Q: What is the target, and where does the antibody sit on it?

A: It is a bacterial monooxygenase, or possibly one domain of it. The modelled site spans helices and neighbouring loops, mixing acidic and basic side chains with exposed hydrophobic ones. None of these binders has been made or tested; the structures and binding effects are all predictions.

Q: Here is the target: MITVLVKFKISNELNLKTLKEKFIETSTLYVDVEGLLRKNYIADIEKGYAGGVYTFTKIEFAKKWFDEERIKWITERYSKPEITYFESPVIVDNEKNKIIS

And here is the starting antibody Fv: VH: QVQLVQSGAEVKKPGASVKVSCKGSGYTDRRLFIHWVRQAPGQRLEWIGEIHVKRRIIKYNQKFKGRVTLTVDISASTAYMELSSLRSEDTAVYYCARSIPERFYYFLDIWGQGTLVTVSS VL: DVVMTQSPLSLPVTPGEPASISCRSSQSLGGFFNDPNLNWYLQKPGQSPQLLIYGASNRASGVPDRFSGSGSGTDFTLKISRVEAEDVGVYYCMQLSGGTFTFGQGTKVEIK

Predicted starting complex, target first:
Amino acid sequence: MITVLVKFKISNELNLKTLKEKFIETSTLYVDVEGLLRKNYIADIEKGYAGGVYTFTKIEFAKKWFDEERIKWITERYSKPEITYFESPVIVDNEKNKIIS
Amino acid sequence: QVQLVQSGAEVKKPGASVKVSCKGSGYTDRRLFIHWVRQAPGQRLEWIGEIHVKRRIIKYNQKFKGRVTLTVDISASTAYMELSSLRSEDTAVYYCARSIPERFYYFLDIWGQGTLVTVSS
Amino acid sequence: DVVMTQSPLSLPVTPGEPASISCRSSQSLGGFFNDPNLNWYLQKPGQSPQLLIYGASNRASGVPDRFSGSGSGTDFTLKISRVEAEDVGVYYCMQLSGGTFTFGQGTKVEIK
């Protein structure tokens, strides 16, 4: 399991209501993406950041998703994203009553 | 040659239900959505809802929530739209359309031929 | 709900001349990534709608380069640089916001 943390600066003109609407619009693009188990959209309106926390089954799927084109896409529209990859050897899932290892 | 083929025209009485089918190929694509759109005579296109074929994630236009049901049979490569409690204003051509999201965009690229549903007494 | 308003609603054209169709939304369509989720469709007489433009300015596969889209915010335009007889039909703009789709009234393009 791989966790990817993505964070980038956004315009401080955005409010949470507008941002949620835009997140919902893009959420369709993430449905059943290969190897993607979960994406949590994240935002800090006060500090002007947005991004996501992604869980992928394998690193190659995460790297395929965050390719040069996608990084350029985010960078041109907002800022160069900070992208950090972590192994997730253990996941506690209280919604499914599972410990995944 | 990608096509969506819909079931034939239907004539219904007020209060009845109608179930329109949409058969296609490519229902194996994990990113595939089927949308339903209608067009009453002389009116603009009106979106009814969408269903993700593999995951069965559904969104409805609130106007139709409670009267519309979207389903899919993957083994038959067929999507269905059922509209209940029919009224005369539901007389329209009903279209299915597909979307396979590309990178950053979401759009309806292939449309079925349409199914005329007539509601009259 | 986002209301889409097209103008003109009827557009008689002479073949070989340019045409322009306007679409205005009741609220800004600039997305989280500043990309307008605004699409254009053509419904030829007796046919299903077909995709022309997605994301305000991108031509769909197989669409001739005489078709172009532009705009941002609330104001969008479809242009046909040289109208051909096969271009007759009703043109619709369509947006998605919050995961719902709404269409404009349509612009009927016909040969005069």
């Amino acid at each position: 399991m791989i966790t990817v943390l993505v964070k980038f600066k956004i315009s401080n003109e955005l409010n949470l209501k507008t941002l949620k609407e835009k997140f919902i619009e893009t959420s369709t693009l993430y449905v059943d993406v290969e190897g993607l188990l979960r994406k949590n959209y994240i935002a800090d309106i006060e500090k002007g950041y947005a991004g996501g926390v992604y869980t992928f089954t394998k690193i190659e799927f995460a790297k395929k998703w965050f390719d040069e084109e996608r990084i350029k896409w985010i960078t041109e529209r907002y800022s160069k994203p900070e992208i950090t990859y972590f192994e997730s050897p253990v996941i506690v899932d209280n919604e499914k009553n599972k410990i995944i290892s | 040659q990608v096509q969506l083929v819909q079931s034939g025209a239907e004539v219904k009485k007020p209060g009845a239900s109608v179930k329109v089918s949409c058969k296609g190929s490519g229902y194996t694509d994990r990113r595939l959505f089927i949308h339903w759109v209608r067009q009453a005579p002389g009116q603009r296109l009106e979106w009814i809802g969408e269903i993700h074929v593999k995951r069965r994630i559904i969104k409805y236009n609130q106007k139709f929530k409670g009267r519309v049901t979207l389903t899919v049979d993957i083994s038959a490569s067929t999507a269905y739209m059922e509209l209940s409690s029919l009224r005369s204003e539901d007389t329209a051509v009903y279209y299915c359309a597909r979307s396979i999201p590309e990178r950053f965009y979401y759009f309806l690229d292939i449309w079925g031929q349409g199914t005329l549903v007539t509601v009259s007494s | 709900d986002v209301v889409m308003t097209q103008s003109p609603l009827s557009l008689p054209v002479t073949p070989g001349e340019p045409a322009s169709i306007s679409c205005r939304s009741s609220q800004s369509l600039g997305g989280f990534f500043n990309d307008p989720n605004l699409n254009w469709y053509l419904q030829k007489p007796g046919q299903s709608p077909q995709l022309l433009i997605y994301g305000a300015s991108n031509r769909a596969s197989g669409v001739p380069d005489r078709f172009s889209g532009s705009g941002s915010g609330t104001d969008f335009t479809l242009k046909i640089s040289r109208v051909e007889a096969e271009d007759v039909g009703v043109y619709y703009c369509m947006q998605l916001s919050g995961g719902t789709f709404t269409f404009g009234q349509g612009t009927k393009v016909e040969i005069k």

Numbering runs sequentially along each chain. How would binding shift if the binder took on heavy-chain R55N and light-chain G99A?

A: It is predicted to weaken. Heavy-chain Arg55 forms a salt bridge with target Asp32, which neutral asparagine cannot keep. Light-chain Gly99 only grazes target Ile24 and Glu25. This candidate has no reliable modelled placement, so the lost charge is just a plausible cause.

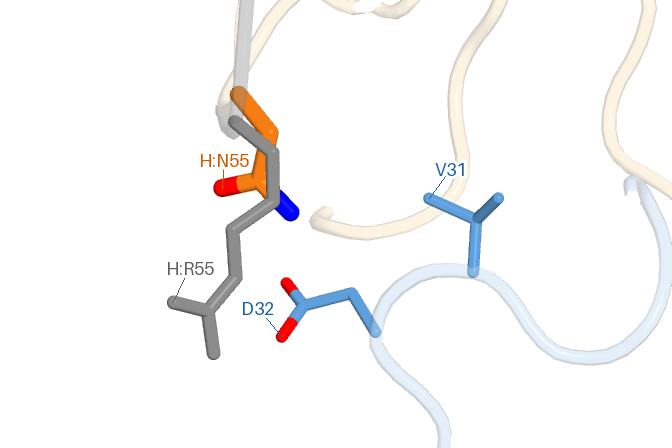
Heavy-chain R55N near target Val31 and Asp32, with the old side chain gray, the new one orange and target residues blue. Throughout, dashed lines are the polar contacts of just the one model drawn; only those that persist from model to model count as bonds in the text.

Q: Tighter or looser after light-chain S28Q and L96Y?

A: Looser, by prediction. Light-chain Ser28 skims target Lys22, while Leu96 rests against target Glu25. A bulky tyrosine might crowd that spot, but the new arrangement is uncertain and either mutation could be responsible.

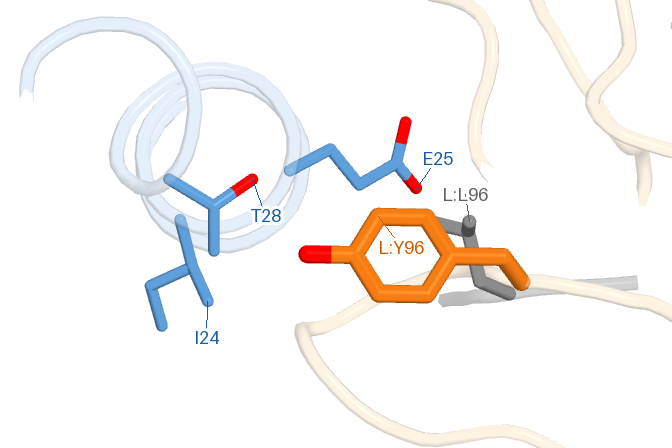
Light-chain L96Y beside target Ile24, Glu25 and Thr28.

Q: I only have budget for variants expected to improve binding. Does heavy-chain F33L with R103K qualify?

A: It doesn't; predicted binding goes down. Heavy-chain Phe33 covers target Thr28 and Val31, and Arg103 pairs with target Asp67 and Glu69. Leucine offers less surface, and lysine keeps the charge without arginine's broad hydrogen-bonding tip. Either could matter, though no dependable structure shows which.

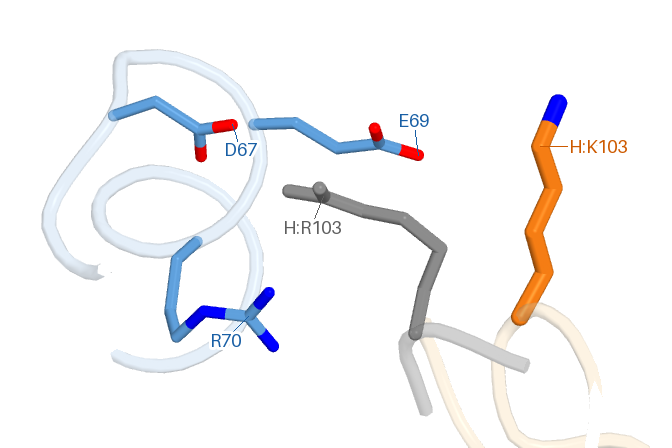
Heavy-chain R103K with target Asp67, Glu69 and Arg70.

Q: How would binding shift with heavy-chain F104W alone?

A: It is expected to weaken. Phe104 lies against target Arg70 and Trp73. The larger indole may not fit that space, although the candidate cannot be positioned well enough to tell.

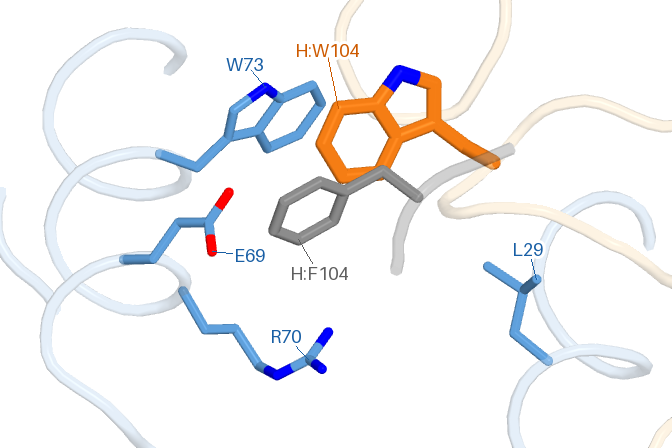
Heavy-chain F104W among target Leu29, Glu69, Arg70 and Trp73.

Q: Tighter or looser after heavy-chain K54R?

A: Tighter in the prediction, so this replaces the start as the baseline. Arginine keeps lysine's salt bridge to target Asp32 and also presses against that residue, plausibly because its flat guanidinium offers more surface. Elsewhere, light-chain Phe33 picks up target Phe8.

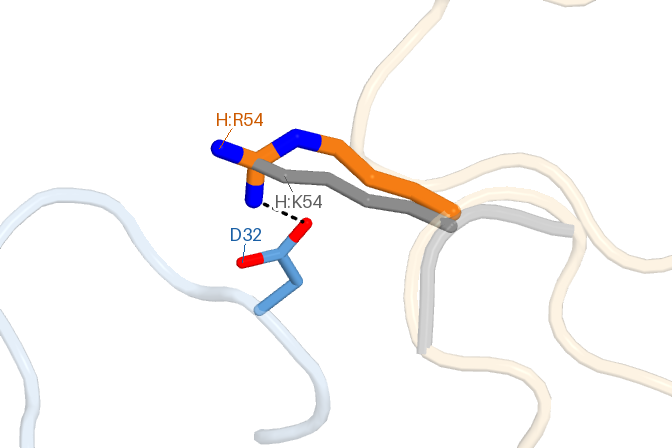
Heavy-chain K54R beside target Asp32.

Q: Does heavy-chain R103G with light-chain F33T earn a place in my budget?

A: No; computed binding drops sharply. Glycine cannot make heavy-chain Arg103's salt bridges to target Asp67 and Glu69. Threonine replaces a light-chain ring touching target Phe8, Trp73, Ile74, Arg77 and Tyr78. Removing both probably strips too much support, though the resulting complex is unresolved.

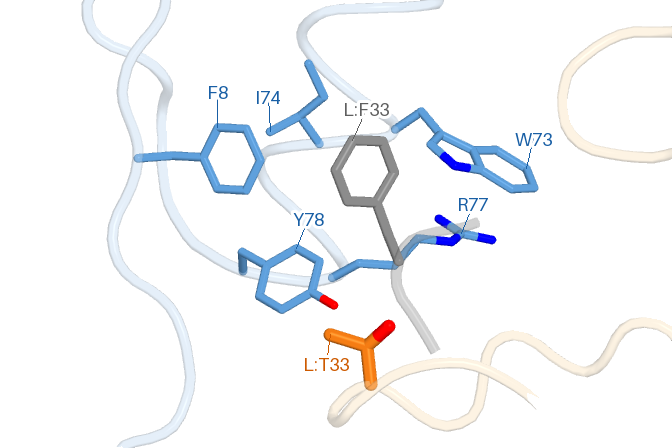
Light-chain F33T, laid onto the earlier design's pose, with target Phe8, Trp73, Ile74, Arg77 and Tyr78.

Q: What would light-chain L29H do to binding?

A: It is predicted to strengthen it, and the mutation is carried forward. Leu29 has no lasting contact, whereas histidine settles against target Lys22. Light-chain Phe32 gains target Ser11, its neighbour Phe33 trades target Phe8 for Leu14, and the light-chain Gly98 backbone hydrogen-bonds to target Glu25. Heavy-chain Arg103 loses its packing against target Glu69. The benefit may come partly from the loops reseating.

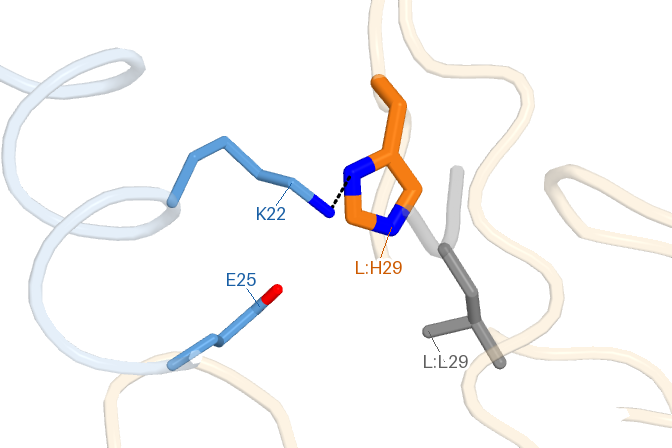
Light-chain L29H near target Lys22 and Glu25, with the old binder laid onto the new pose.

Q: Tighter or looser with heavy-chain R31L and R54F?

A: Much looser, as modelled. Heavy-chain Arg31 hydrogen-bonds to the backbone of target Leu29, and Arg54 pairs with target Asp32. Hydrophobic side chains can do neither, which likely explains the loss, though no trustworthy pose emerges.

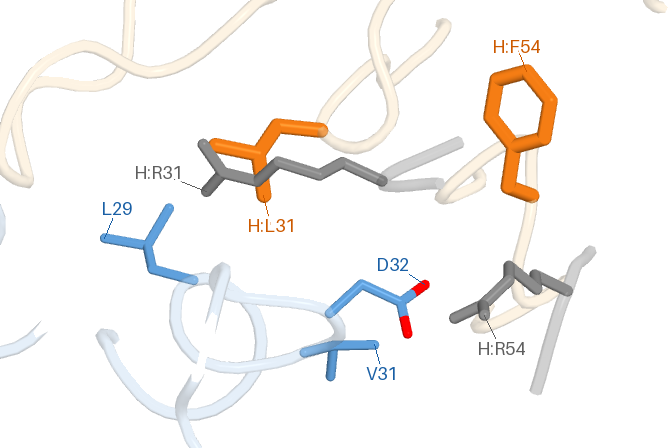
Heavy-chain R31L and R54F with target Leu29, Val31 and Asp32.

Q: Would heavy-chain F33L with I57D qualify for the budget?

A: It wouldn't; predicted binding falls steeply. Both original side chains touch target Val31. Leu33 holds only target Thr28, and Asp57 makes no stable contact. Heavy-chain Arg30, His52 and Arg54 also lose interactions with target Asp32. Uncovering the valine while bringing an acid near Asp32 probably unsettles the whole patch.

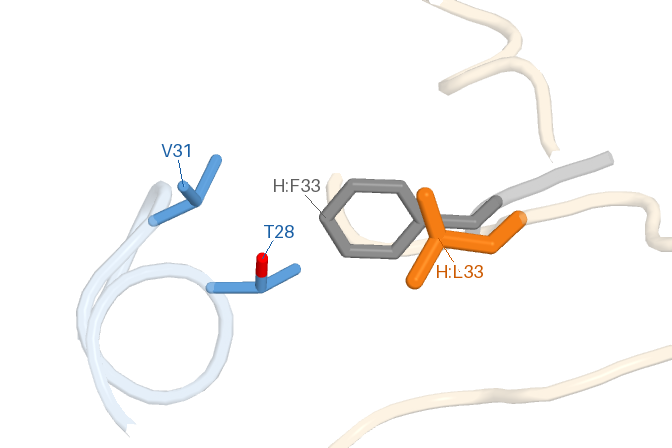
Heavy-chain F33L beside target Thr28 and Val31.

Q: How would binding respond to heavy-chain I57N by itself?

A: It is expected to weaken. Isoleucine nestles against target Val31, while asparagine hardly reaches it. Heavy-chain Arg55 gains contact with the valine, apparently without compensating. This suggests that position 57 needs hydrophobic surface.

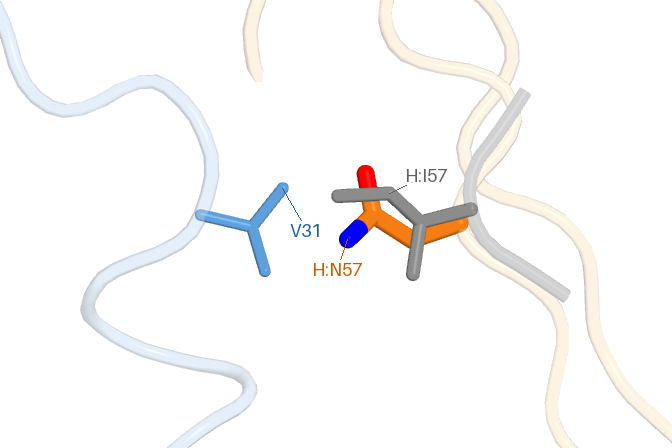
Heavy-chain I57N next to target Val31.

Q: Tighter or looser after heavy-chain H52K and light-chain N37H?

A: Looser, the prediction says. Heavy-chain Lys52 keeps target Val31 and hydrogen-bonds to the backbone there and at Thr28, but gives up histidine's contact with Asp32. Light-chain residue 37 goes from brushing target Glu25 to hydrogen-bonding with Arg77. Amid other shifts, heavy-chain Phe33 and Tyr106 lose target Val31 and Thr28 respectively. The new bonds seem not to repay the disturbed packing.

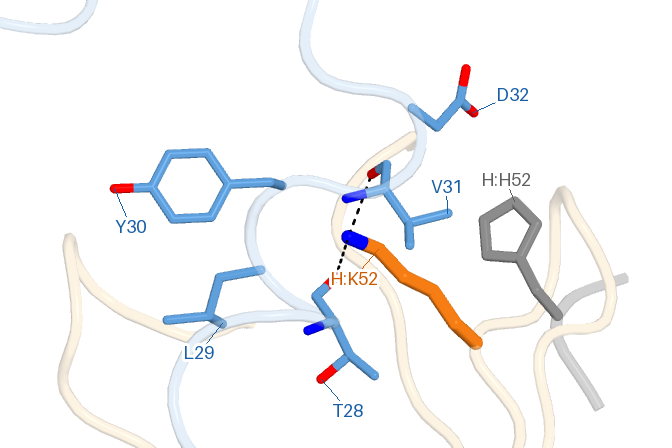
Heavy-chain H52K with target Thr28, Leu29, Tyr30, Val31 and Asp32.

Q: Is light-chain L96D with G98K worth budgeting for?

A: No; computed binding goes down. Lys98 forms a salt bridge with target Glu21, but glycine's backbone hydrogen bond to target Glu25 disappears. Asp96 still touches Glu25, setting acid against acid, which may outweigh the gain. Light-chain Phe33 also loses target Arg77.

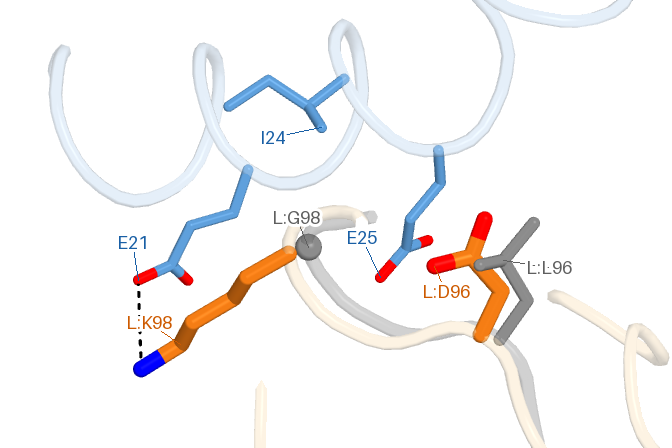
Light-chain G98K and L96D near target Glu21, Ile24 and Glu25.

Q: How would binding shift with heavy-chain F33L and Y105H?

A: It is predicted to weaken. Leu33 again keeps target Thr28 but misses Val31, and His105 loses tyrosine's faint contact with target Leu29. Every candidate carrying heavy-chain F33L so far fares worse, which casts suspicion on it, but each includes another mutation.

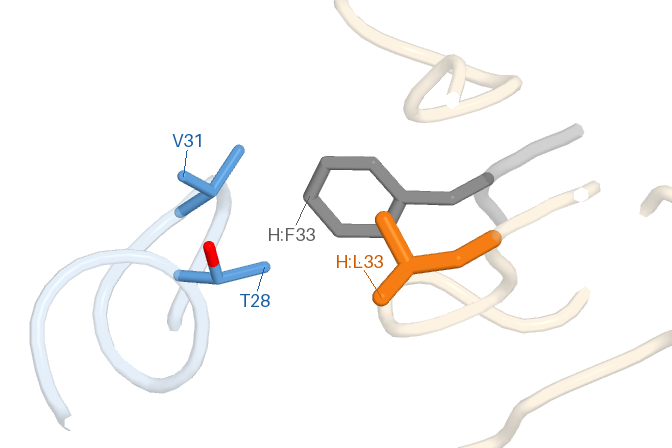
Heavy-chain F33L with target Thr28 and Val31.

Q: Tighter or looser after light-chain F32I and N37F?

A: Tighter, as computed, and both join the baseline. Where Phe32 touches target Ser11, Ile32 tucks among target Leu14, Lys22, Arg77 and Tyr78. Phe37 spreads over target Glu25, Thr26 and Leu29, whereas asparagine only skims Glu25. Light-chain Gln27 gains a hydrogen bond to that glutamate, while light-chain Phe33 withdraws from target Leu14, Lys22 and Tyr78. A better nonpolar fit is the likely reason, though the credit cannot be divided.

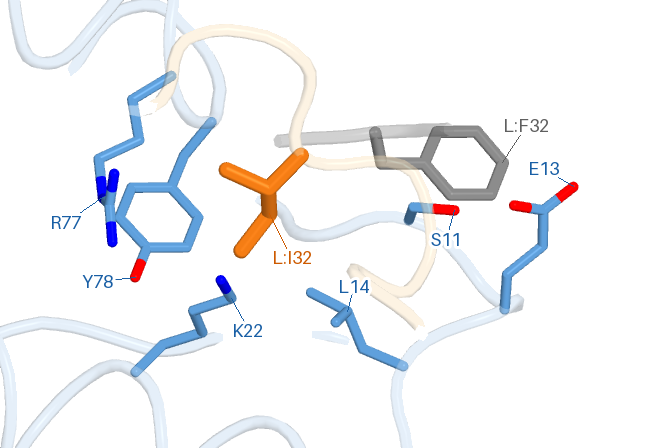
Light-chain F32I among target Ser11, Glu13, Leu14, Lys22, Arg77 and Tyr78.

Q: Does light-chain Q27R with F33S meet my budget rule?

A: It does; predicted binding goes up, and both are kept. Residue 27 exchanges its hydrogen bond to target Glu25 for a salt bridge with Glu21. Phe33 now leans only on target Glu76, and Ser33 instead makes a backbone hydrogen bond to target Arg77. Unlike in the F33T candidate, the ring may be dispensable because light-chain Ile32 covers much of its former site.

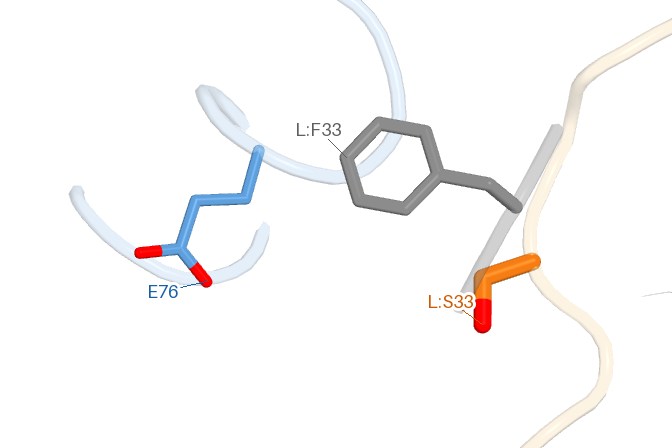
Light-chain F33S beside target Glu76.

Q: What happens to binding with heavy-chain H52R and F104W?

A: It is expected to weaken greatly. Arg52 retains target Val31 but loses Asp32, and Trp104 retains target Arg70 and Trp73 but loses Glu69. Heavy-chain Arg30 and Arg31 also lose hydrogen bonds to the target backbone. The larger side chains may push their neighbours out of position.

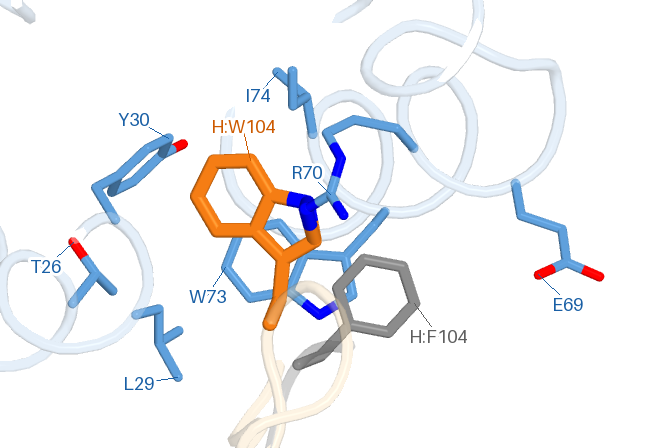
Heavy-chain F104W among target Thr26, Leu29, Tyr30, Glu69, Arg70, Trp73 and Ile74.

Q: Tighter or looser after light-chain L96N?

A: Neither, really, in the prediction, so leucine stays. Asparagine keeps the contact with target Glu25 and adds a hydrogen bond to its backbone. Heavy-chain Glu50 and Lys59 gain bonds to target Thr28 and Ser27 respectively. The cost of taking polar groups out of water may cancel these gains.

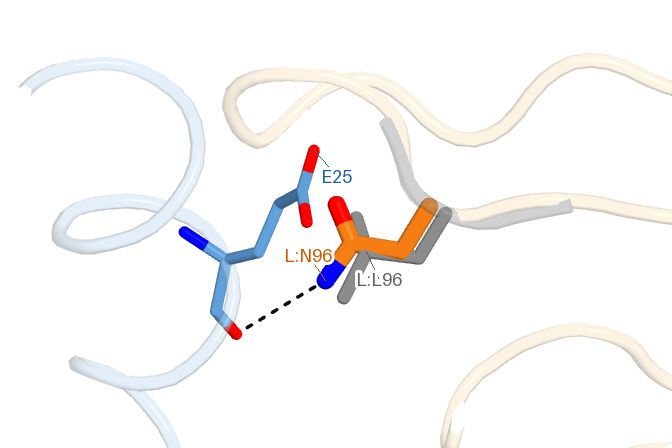
Light-chain L96N next to target Glu25.

Q: Does heavy-chain K59N qualify for my budget?

A: It doesn't; modelled binding is about flat, and the baseline stands. Lysine hydrogen-bonds to target Thr28, which the shorter asparagine scarcely reaches. That bond apparently contributes little.

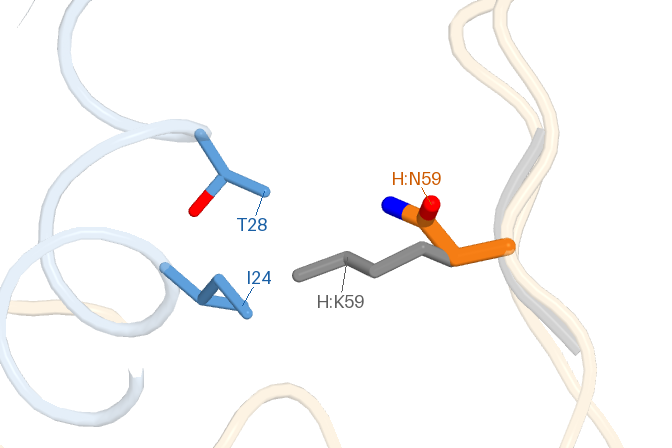
Heavy-chain K59N near target Ile24 and Thr28.

Q: Which design comes out best overall?

A: The one carrying heavy-chain K54R and light-chain Q27R, L29H, F32I, F33S and N37F. It is predicted to bind far better than the start, with a confidently modelled interface.

Its sequence is: VH: QVQLVQSGAEVKKPGASVKVSCKGSGYTDRRLFIHWVRQAPGQRLEWIGEIHVRRRIIKYNQKFKGRVTLTVDISASTAYMELSSLRSEDTAVYYCARSIPERFYYFLDIWGQGTLVTVSS VL: DVVMTQSPLSLPVTPGEPASISCRSSRSHGGISNDPFLNWYLQKPGQSPQLLIYGASNRASGVPDRFSGSGSGTDFTLKISRVEAEDVGVYYCMQLSGGTFTFGQGTKVEIK

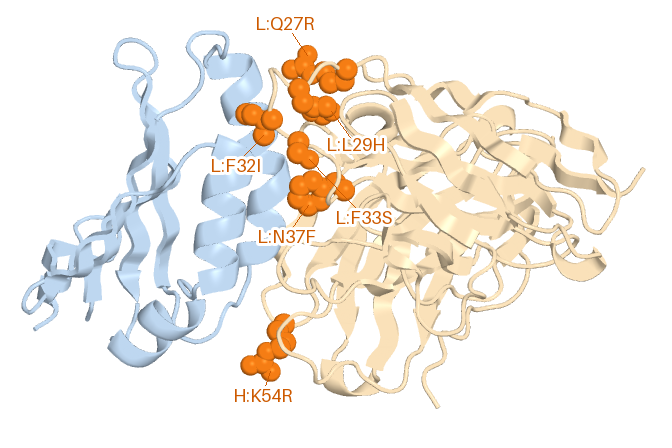
The whole final complex, with the target pale blue, the binder pale orange and side chains that differ from the start as orange spheres.

Q: What does this target want from a binder?

A: The predictions favor positive charge facing its acids: heavy-chain Arg30, Arg54 and Arg55 around target Asp32, heavy-chain Arg103 at target Asp67 and Glu69, and light-chain Arg27 at target Glu21. Heavy-chain Arg31 adds hydrogen bonds to the target backbone.

They also favor closely fitted packing. Heavy-chain Phe33, His52 and Ile57 surround target Val31, and heavy-chain Phe104 meets target Arg70 and Trp73. On the light chain, His29 suits target Lys22, aliphatic Ile32 fits by target Leu14 and Tyr78, and aromatic Phe37 covers target Glu25, Thr26 and Leu29. With those in place, light-chain position 33 can be small. Light-chain 96 and heavy-chain 59 each tolerate asparagine.

They argue against polar residues at heavy-chain 57 and tryptophan at heavy-chain 104. Less certainly, since the mutations come in pairs, they disfavor removing the interface arginines, shrinking heavy-chain Phe33, putting long basic residues at heavy-chain 52, or placing an acid or a bulky ring at light-chain 96. Extra hydrogen bonds alone do not ensure better predicted binding, especially when packing is lost along the way.